User: The target is toxin YhaV: MHNQAMEINGWTLLAHPLILQQIQALTDQVVLLRRKDPAGYKSKNATKRLAAINKLMFDVIPQDPARVEFGQGDTLGGEFSHWFRAKFFQQYRLFFRYNLKSRIIIYAWVNDDKELRAYESKTDAYRMFRKMLKSGEPPDNWQALCEASGKVAAEELP

The starting minibinder is: KLPVDFDGSEVPFKGKSKNPKVQKALDAYKELFEGEDEEKREDPLDVFQKLFKLFIEALKKMQ

In silico complex, binder last:
Amino acid sequence: MHNQAMEINGWTLLAHPLILQQIQALTDQVVLLRRKDPAGYKSKNATKRLAAINKLMFDVIPQDPARVEFGQGDTLGGEFSHWFRAKFFQQYRLFFRYNLKSRIIIYAWVNDDKELRAYESKTDAYRMFRKMLKSGEPPDNWQALCEASGKVAAEELP
Amino acid sequence: KLPVDFDGSEVPFKGKSKNPKVQKALDAYKELFEGEDEEKREDPLDVFQKLFKLFIEALKKMQ
Repeated sequence: MHNQAMEINGWTLLAHPLILQQIQALTDQVVLLRRKDPAGYKSKNATKRLAAINKLMFDVIPQDPARVEFGQGDTLGGEFSHWFRAKFFQQYRLFFRYNLKSRIIIYAWVNDDKELRAYESKTDAYRMFRKMLKSGEPPDNWQALCEASGKVAAEELP
Repeated sequence: KLPVDFDGSEVPFKGKSKNPKVQKALDAYKELFEGEDEEKREDPLDVFQKLFKLFIEALKKMQ
């Protein structure tokens, strides 16, 4: 049986539909920026954020998801200390989990400009993600999270 | 080179995959951040889209 999941540095990479939709939307935004200004789009905020997300997801995190700087401790609440996040551009957070036994990393969510403008703090990203976890989307249970992260076509993604 | 400001931005690129198509996309991605030859750099959006497309294709096969 051939495993078709993407593997980088021995880690199997999965992603929840929440972050997949966010990356698609951000990519669509960058497409429009390049069309409008091919020479200048690389310096735009959206392009820089997409670049950071790509570097984190496909290089930095798979090198070692257990890096100390990814730990958030009890900021999400003590029951959620098994969630990690990578920071970029001061106020953005990419939330993920990993499992050492299975060697799986699952990317779940990134806060966006709506949360930043409304509350102007990184605390709002944690508060929002905690509410999401409490509501069950994304699932906090590891098995449920794995199952949800394999349903790319659930909402019409190609 | 793309300017980046994030955790691990100074970490050398070390992405390795057993899948040759993924590895080729990773090599192109490495050139965006660490390459010395500007003529070898592909357009960033094209590289991002190649990696993401490969990722989505792999996820679909998990179903």

Expert: Every structure and change in binding described here is predicted, not measured.

User: Is L45T with Q49N and Q63V a neutral change to the binder?

Expert: Yes, it is predicted to be neutral, so the starting design remains the incumbent. Thr45 keeps contact with target Arg34 and Tyr41 but loses leucine's packing against Val30 and Val31. Asn49 only grazes target Thr27, and position 63 stays peripheral.

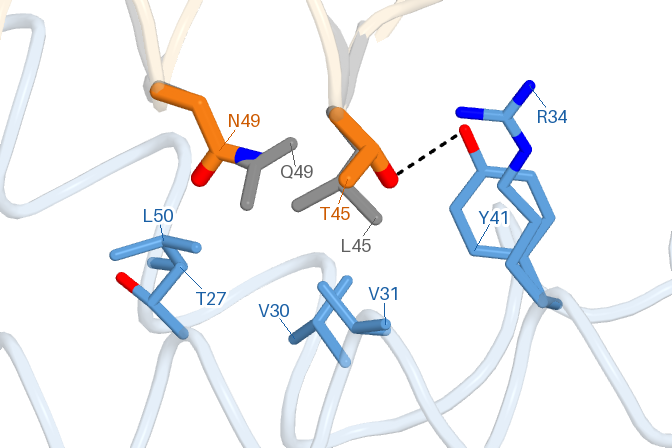
L45T and Q49N near target Thr27, Arg34 and Tyr41, with old side chains gray, new ones orange and target residues blue. Dashes in these pictures mark polar contacts in a single prediction; only those that persist from model to model count as bonds in the text.

User: Would G15A, L59H and M62G be worth keeping?

Expert: Not especially; predicted binding barely changes. Ala15 adds packing against target Asp59, while His59 and Gly62 give up target Leu20, Val152 and Ala5. Gains and losses may cancel.

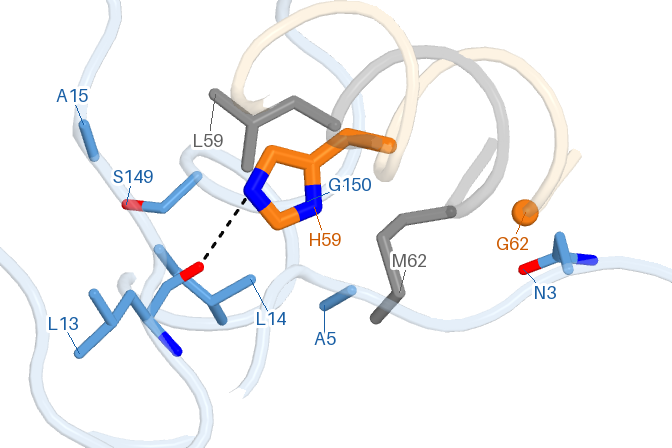
L59H and M62G near target Ala5 and Leu14.

User: What happens to binding if we go with D7E and G15A?

Expert: It is predicted to improve, and both mutations enter the incumbent. Ala15 keeps the backbone hydrogen bond to target Asp59 and, with its added methyl, packs there too. Glu7 loses aspartate's hydrogen bonds to target Lys87, so the contacts do not readily explain the gain, and neither mutation can be credited alone.

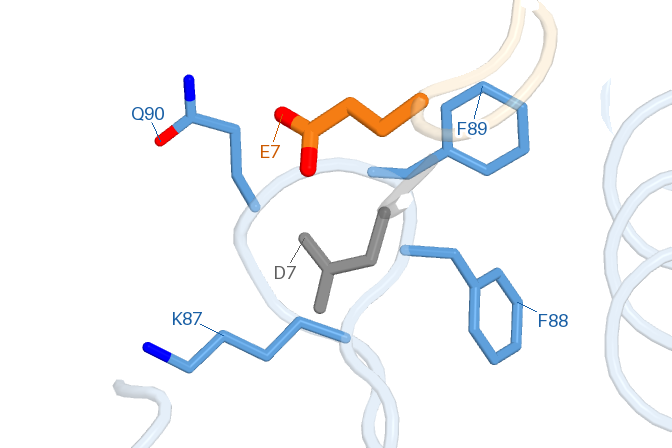
D7E near target Lys87 and Phe88, with the old binder laid onto the new pose.

User: Is G8Y neutral as far as binding goes?

Expert: No, it is predicted to be beneficial and is carried forward. Gly8 hardly reaches the target, whereas Tyr8 lies against its Leu56, Val60, Glu69 and Phe70. The ring probably helps by covering a largely hydrophobic patch. Binder Glu7 also gains a hydrogen bond to the backbone of target Phe89.

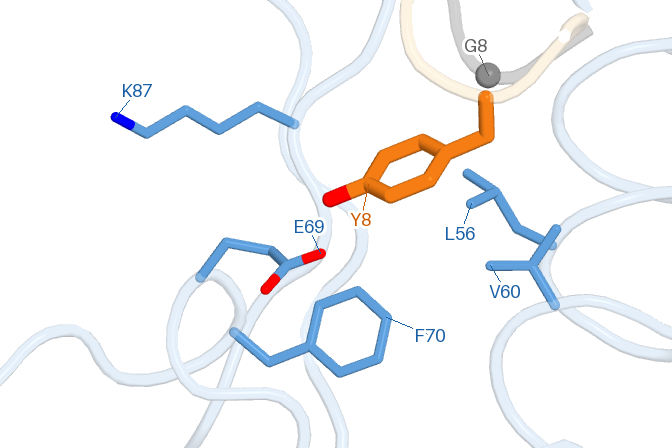
G8Y near target Leu56, Val60, Glu69 and Phe70.

User: If M62A were adopted, would it be worth keeping?

Expert: Not especially; computed binding barely moves, and the incumbent stands. Ala62 still touches target Ala5 but loses Leu14 and Gly150, suggesting that methionine's reach adds little at this end of the binder's second helix.

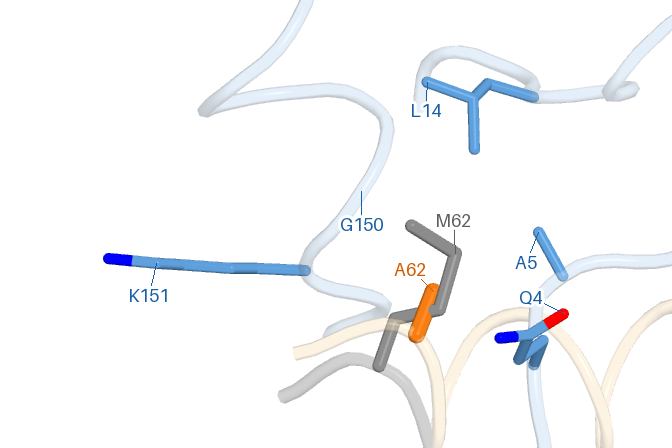
M62A near target Ala5, Leu14 and Gly150.

User: What happens with F13W and D43R?

Expert: Predicted binding gets far weaker, so both are dropped. The pose shifts, and binder loop residue 13 moves from target Asp59 to Lys42. Arg43 loses aspartate's salt bridge to target Arg34 and hydrogen bond to Tyr41. Charge repulsion is a plausible cause, though the bulkier tryptophan may contribute.

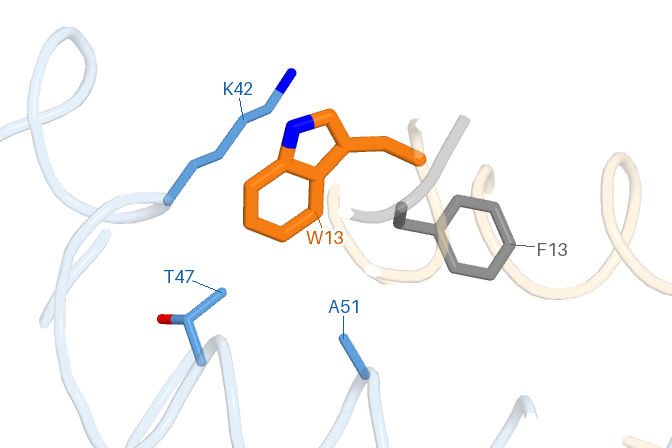
F13W near target Lys42, Thr47 and Ala51, with the old binder laid onto the new pose.

User: Is a round of Y29L, Q49E and M62A neutral?

Expert: No, it is beneficial in the predictions, and all three join the incumbent. In the binder's first helix, Leu29 still meets target Asn54 but lacks tyrosine's hydrogen bonds to the Ala51 and Lys55 backbone. Glu49 stays against target Thr27, and binder Val4 gains target Phe89. Since M62A alone is neutral, the other two probably matter, although the contacts leave the reason unclear.

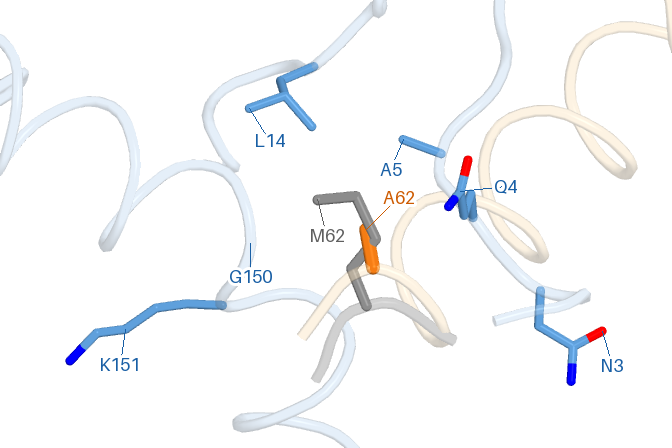
M62A near target Gln4, Ala5 and Leu14.

User: Would E7W, L45Q and F48Q be worth adopting?

Expert: No, modelled binding declines. Trp7 trades hydrogen bonds to the backbone of target Phe89 and Gln90 for contact with Val60 and Phe70. Gln45 loses target Val30, and Gln48 loses target Leu50 and Ala51. Polar amides may suit these nonpolar surfaces poorly, but the three effects cannot be separated.

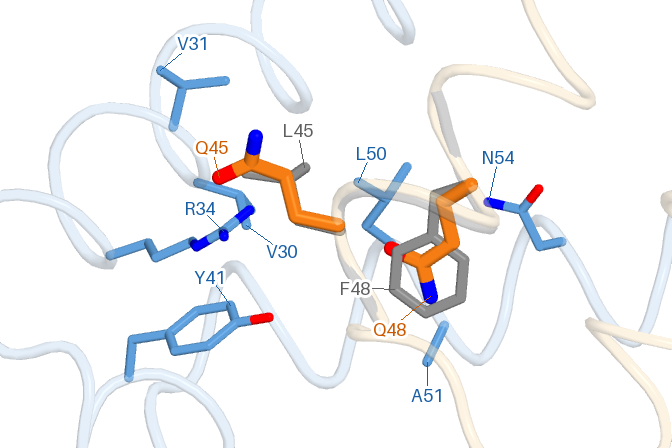
L45Q and F48Q near target Val30, Tyr41, Leu50 and Ala51.

User: What does P12Q do to binding?

Expert: Nothing really; the prediction is roughly unchanged, and Pro12 stays. This loop position hydrogen-bonds to target Gln63 through its backbone, which either residue can supply.

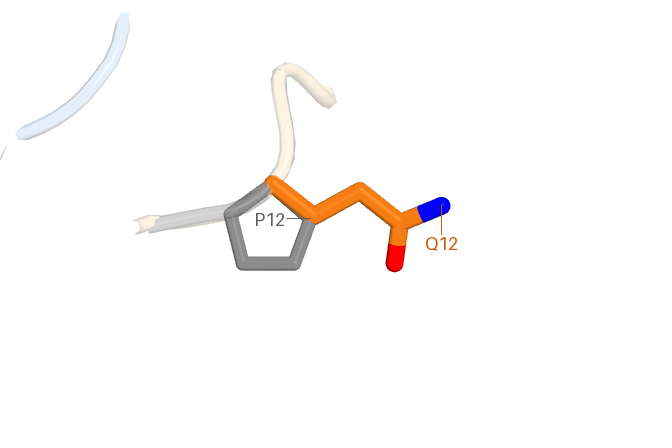
P12Q, with no target residue close enough to be drawn.

User: Are F6L, E7D and F52Q neutral together?

Expert: No, they are predicted to be detrimental. Phe6 nestles among target Ala52, Lys55, Leu56, Phe88 and Phe89, whereas Leu6 meets Lys48 and Ala51. Asp7 keeps the bond to target Phe89 but loses Gln90. Gln52 exchanges packing against target Leu20, Ile23 and Gln24 for a hydrogen bond to Thr27. Lost aromatic packing is a likely cost.

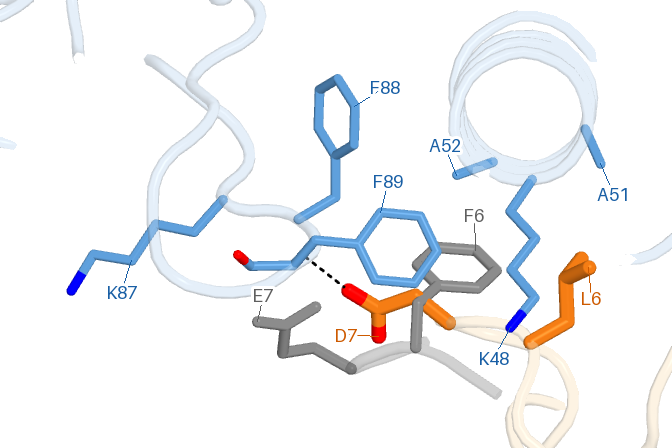
F6L and E7D near target Lys48, Phe88 and Phe89, with the old binder laid onto the new pose.

User: Would V22L, I56K and A58M be worth keeping?

Expert: Not especially; expected binding is about the same. Leu22 and Met58 rest against target Met6 as their predecessors do. Lys56 swaps contact with target Leu20 for a hydrogen bond to Gln24, perhaps an even trade.

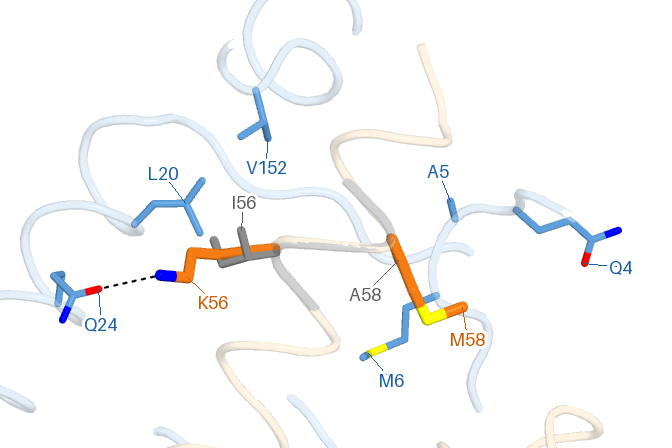
A58M and I56K near target Ala5, Met6, Leu20 and Gln24.

User: What happens if we go with K16N?

Expert: Predicted binding is roughly unchanged, so Lys16 stays. Both residues bond to target Asn9 through the binder's backbone, which probably makes the side chain secondary.

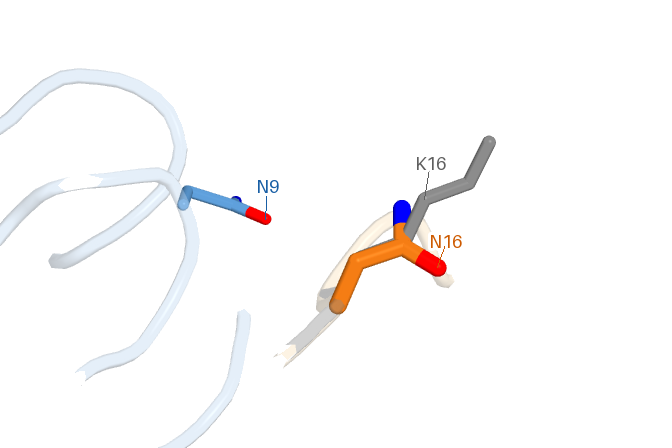
K16N near target Asn9.

User: Is A62I a neutral change?

Expert: Yes, it is computed to be neutral, and Ala62 remains. The larger isoleucine still packs only against target Ala5.

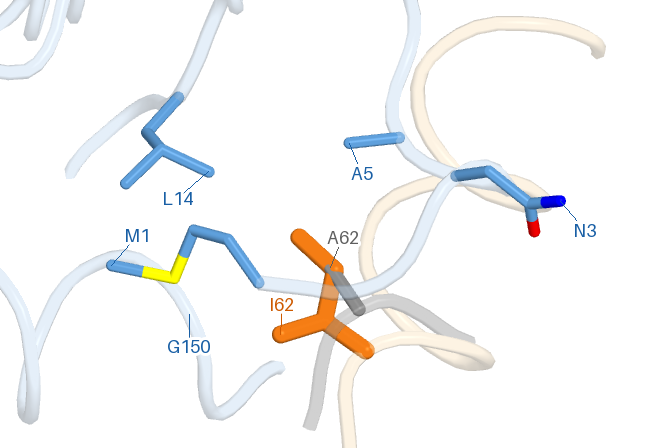
A62I near target Ala5 and Leu14.

User: If D46E and Q63T were adopted, would they earn their place?

Expert: Not especially; predicted binding barely changes. Glu46 preserves the negative charge and the salt bridge to target Arg34. Thr63, at the binder's tip, gains contact with target Lys151 to no evident benefit.

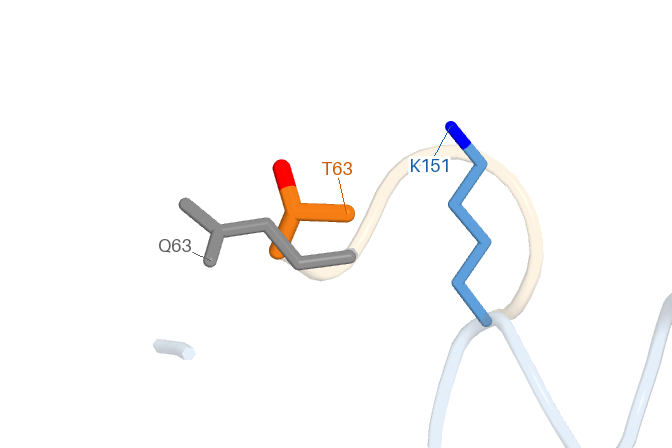
Q63T near target Lys151.

User: What happens to binding with L54V?

Expert: Very little in the predictions, so the incumbent stands. In the second helix, Val54 settles against target Met6, which Leu54 only brushes, but that contact seems to add little.

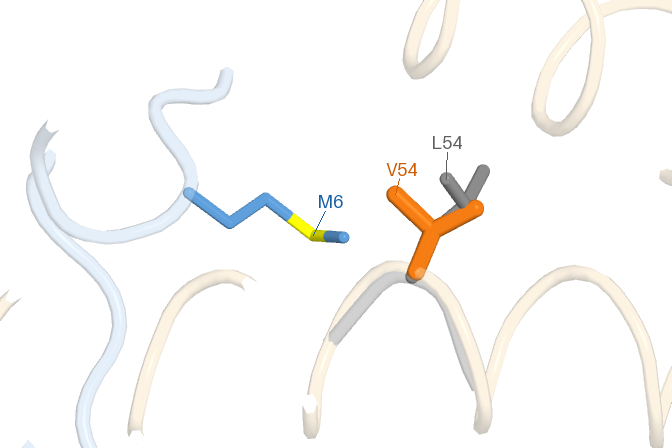
L54V near target Met6.

User: Is a round of F13L, A15Q and S17R neutral?

Expert: No, it is modelled as detrimental. Leu13 and Gln15 both leave target Asp59 for the region around Asn9, and Arg17 loses serine's hydrogen bond to the backbone of target Glu7. The new contacts apparently fail to replace the loop's former hold.

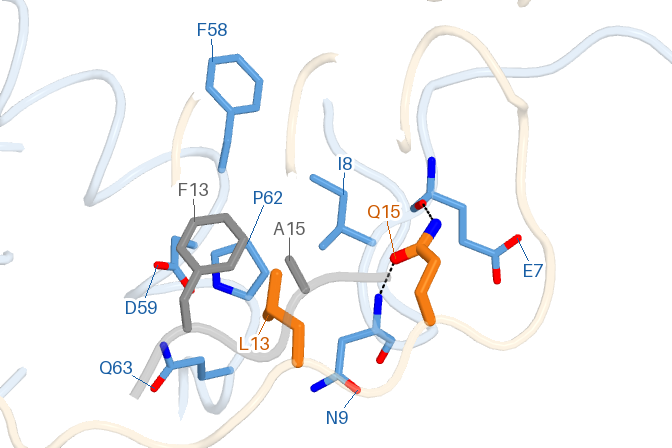
F13L and A15Q near target Asn9, Asp59 and Gln63, with the old binder laid onto the new pose.

User: Would V22Q, F48N and L59W be worth keeping?

Expert: No, predicted binding declines. Gln22 adds hydrogen bonds to the backbone of target Ala5 and Glu7. Asn48 bonds to target Thr27 and Asn54 but loses Ala51, while Trp59 leaves target Leu14 and Leu20 for Ser149, Gly150 and Val152. The extra hydrogen bonds may not repay the lost hydrophobic packing, since polar groups must shed water to form them.

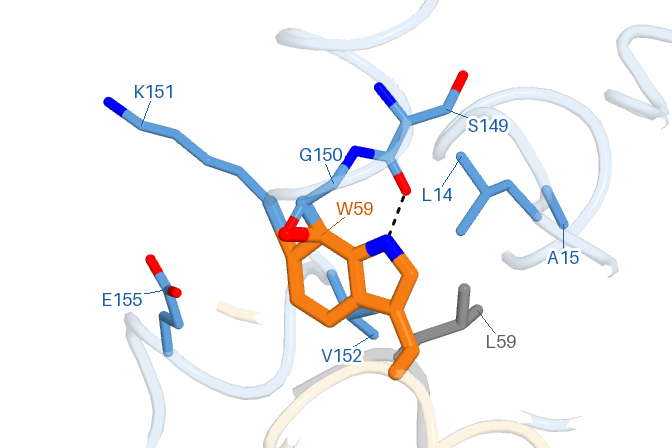
L59W near target Leu14, Ser149, Gly150 and Val152.

User: Which design comes out best?

Expert: The incumbent carrying D7E, G8Y, G15A, Y29L, Q49E and M62A is predicted to bind far better than the start, with a confidently modelled interface.

Its sequence is: KLPVDFEYSEVPFKAKSKNPKVQKALDALKELFEGEDEEKREDPLDVFEKLFKLFIEALKKAQ

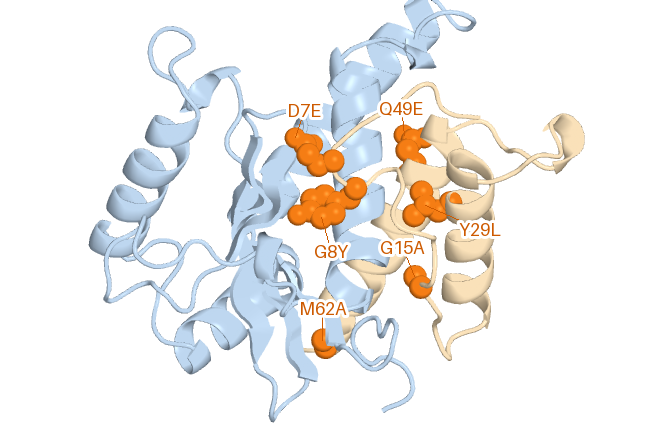
The final complex, with the target pale blue, the binder pale orange and side chains that differ from the start as orange spheres.

User: What does this target want from a binder?

Expert: The predictions favor aromatic residues in the binder's opening loop: Phe6 and Tyr8 cover target Leu56, Val60, Phe70, Phe88 and Phe89, and Tyr8 is the only gain traced to a single mutation. They also favor Phe13 and a small Ala15 beside target Asp59, along with binder Glu7, Leu29 and Glu49, although that evidence comes from combined mutations.

Along the second helix, the favored design lays hydrophobic Phe48 against target Leu50 and Ala51, and Phe52 and the unvaried Phe55 around target Leu20. Acidic binder residues at 43 and 46 pair with target Arg34. Binder positions 12, 16, 54, 62 and 63 tolerate the substitutions tried.

The predictions disfavor combinations that make binder position 48 or 52 polar, shrink Phe6, pull the loop away from target Asp59, or put a positive charge at binder position 43.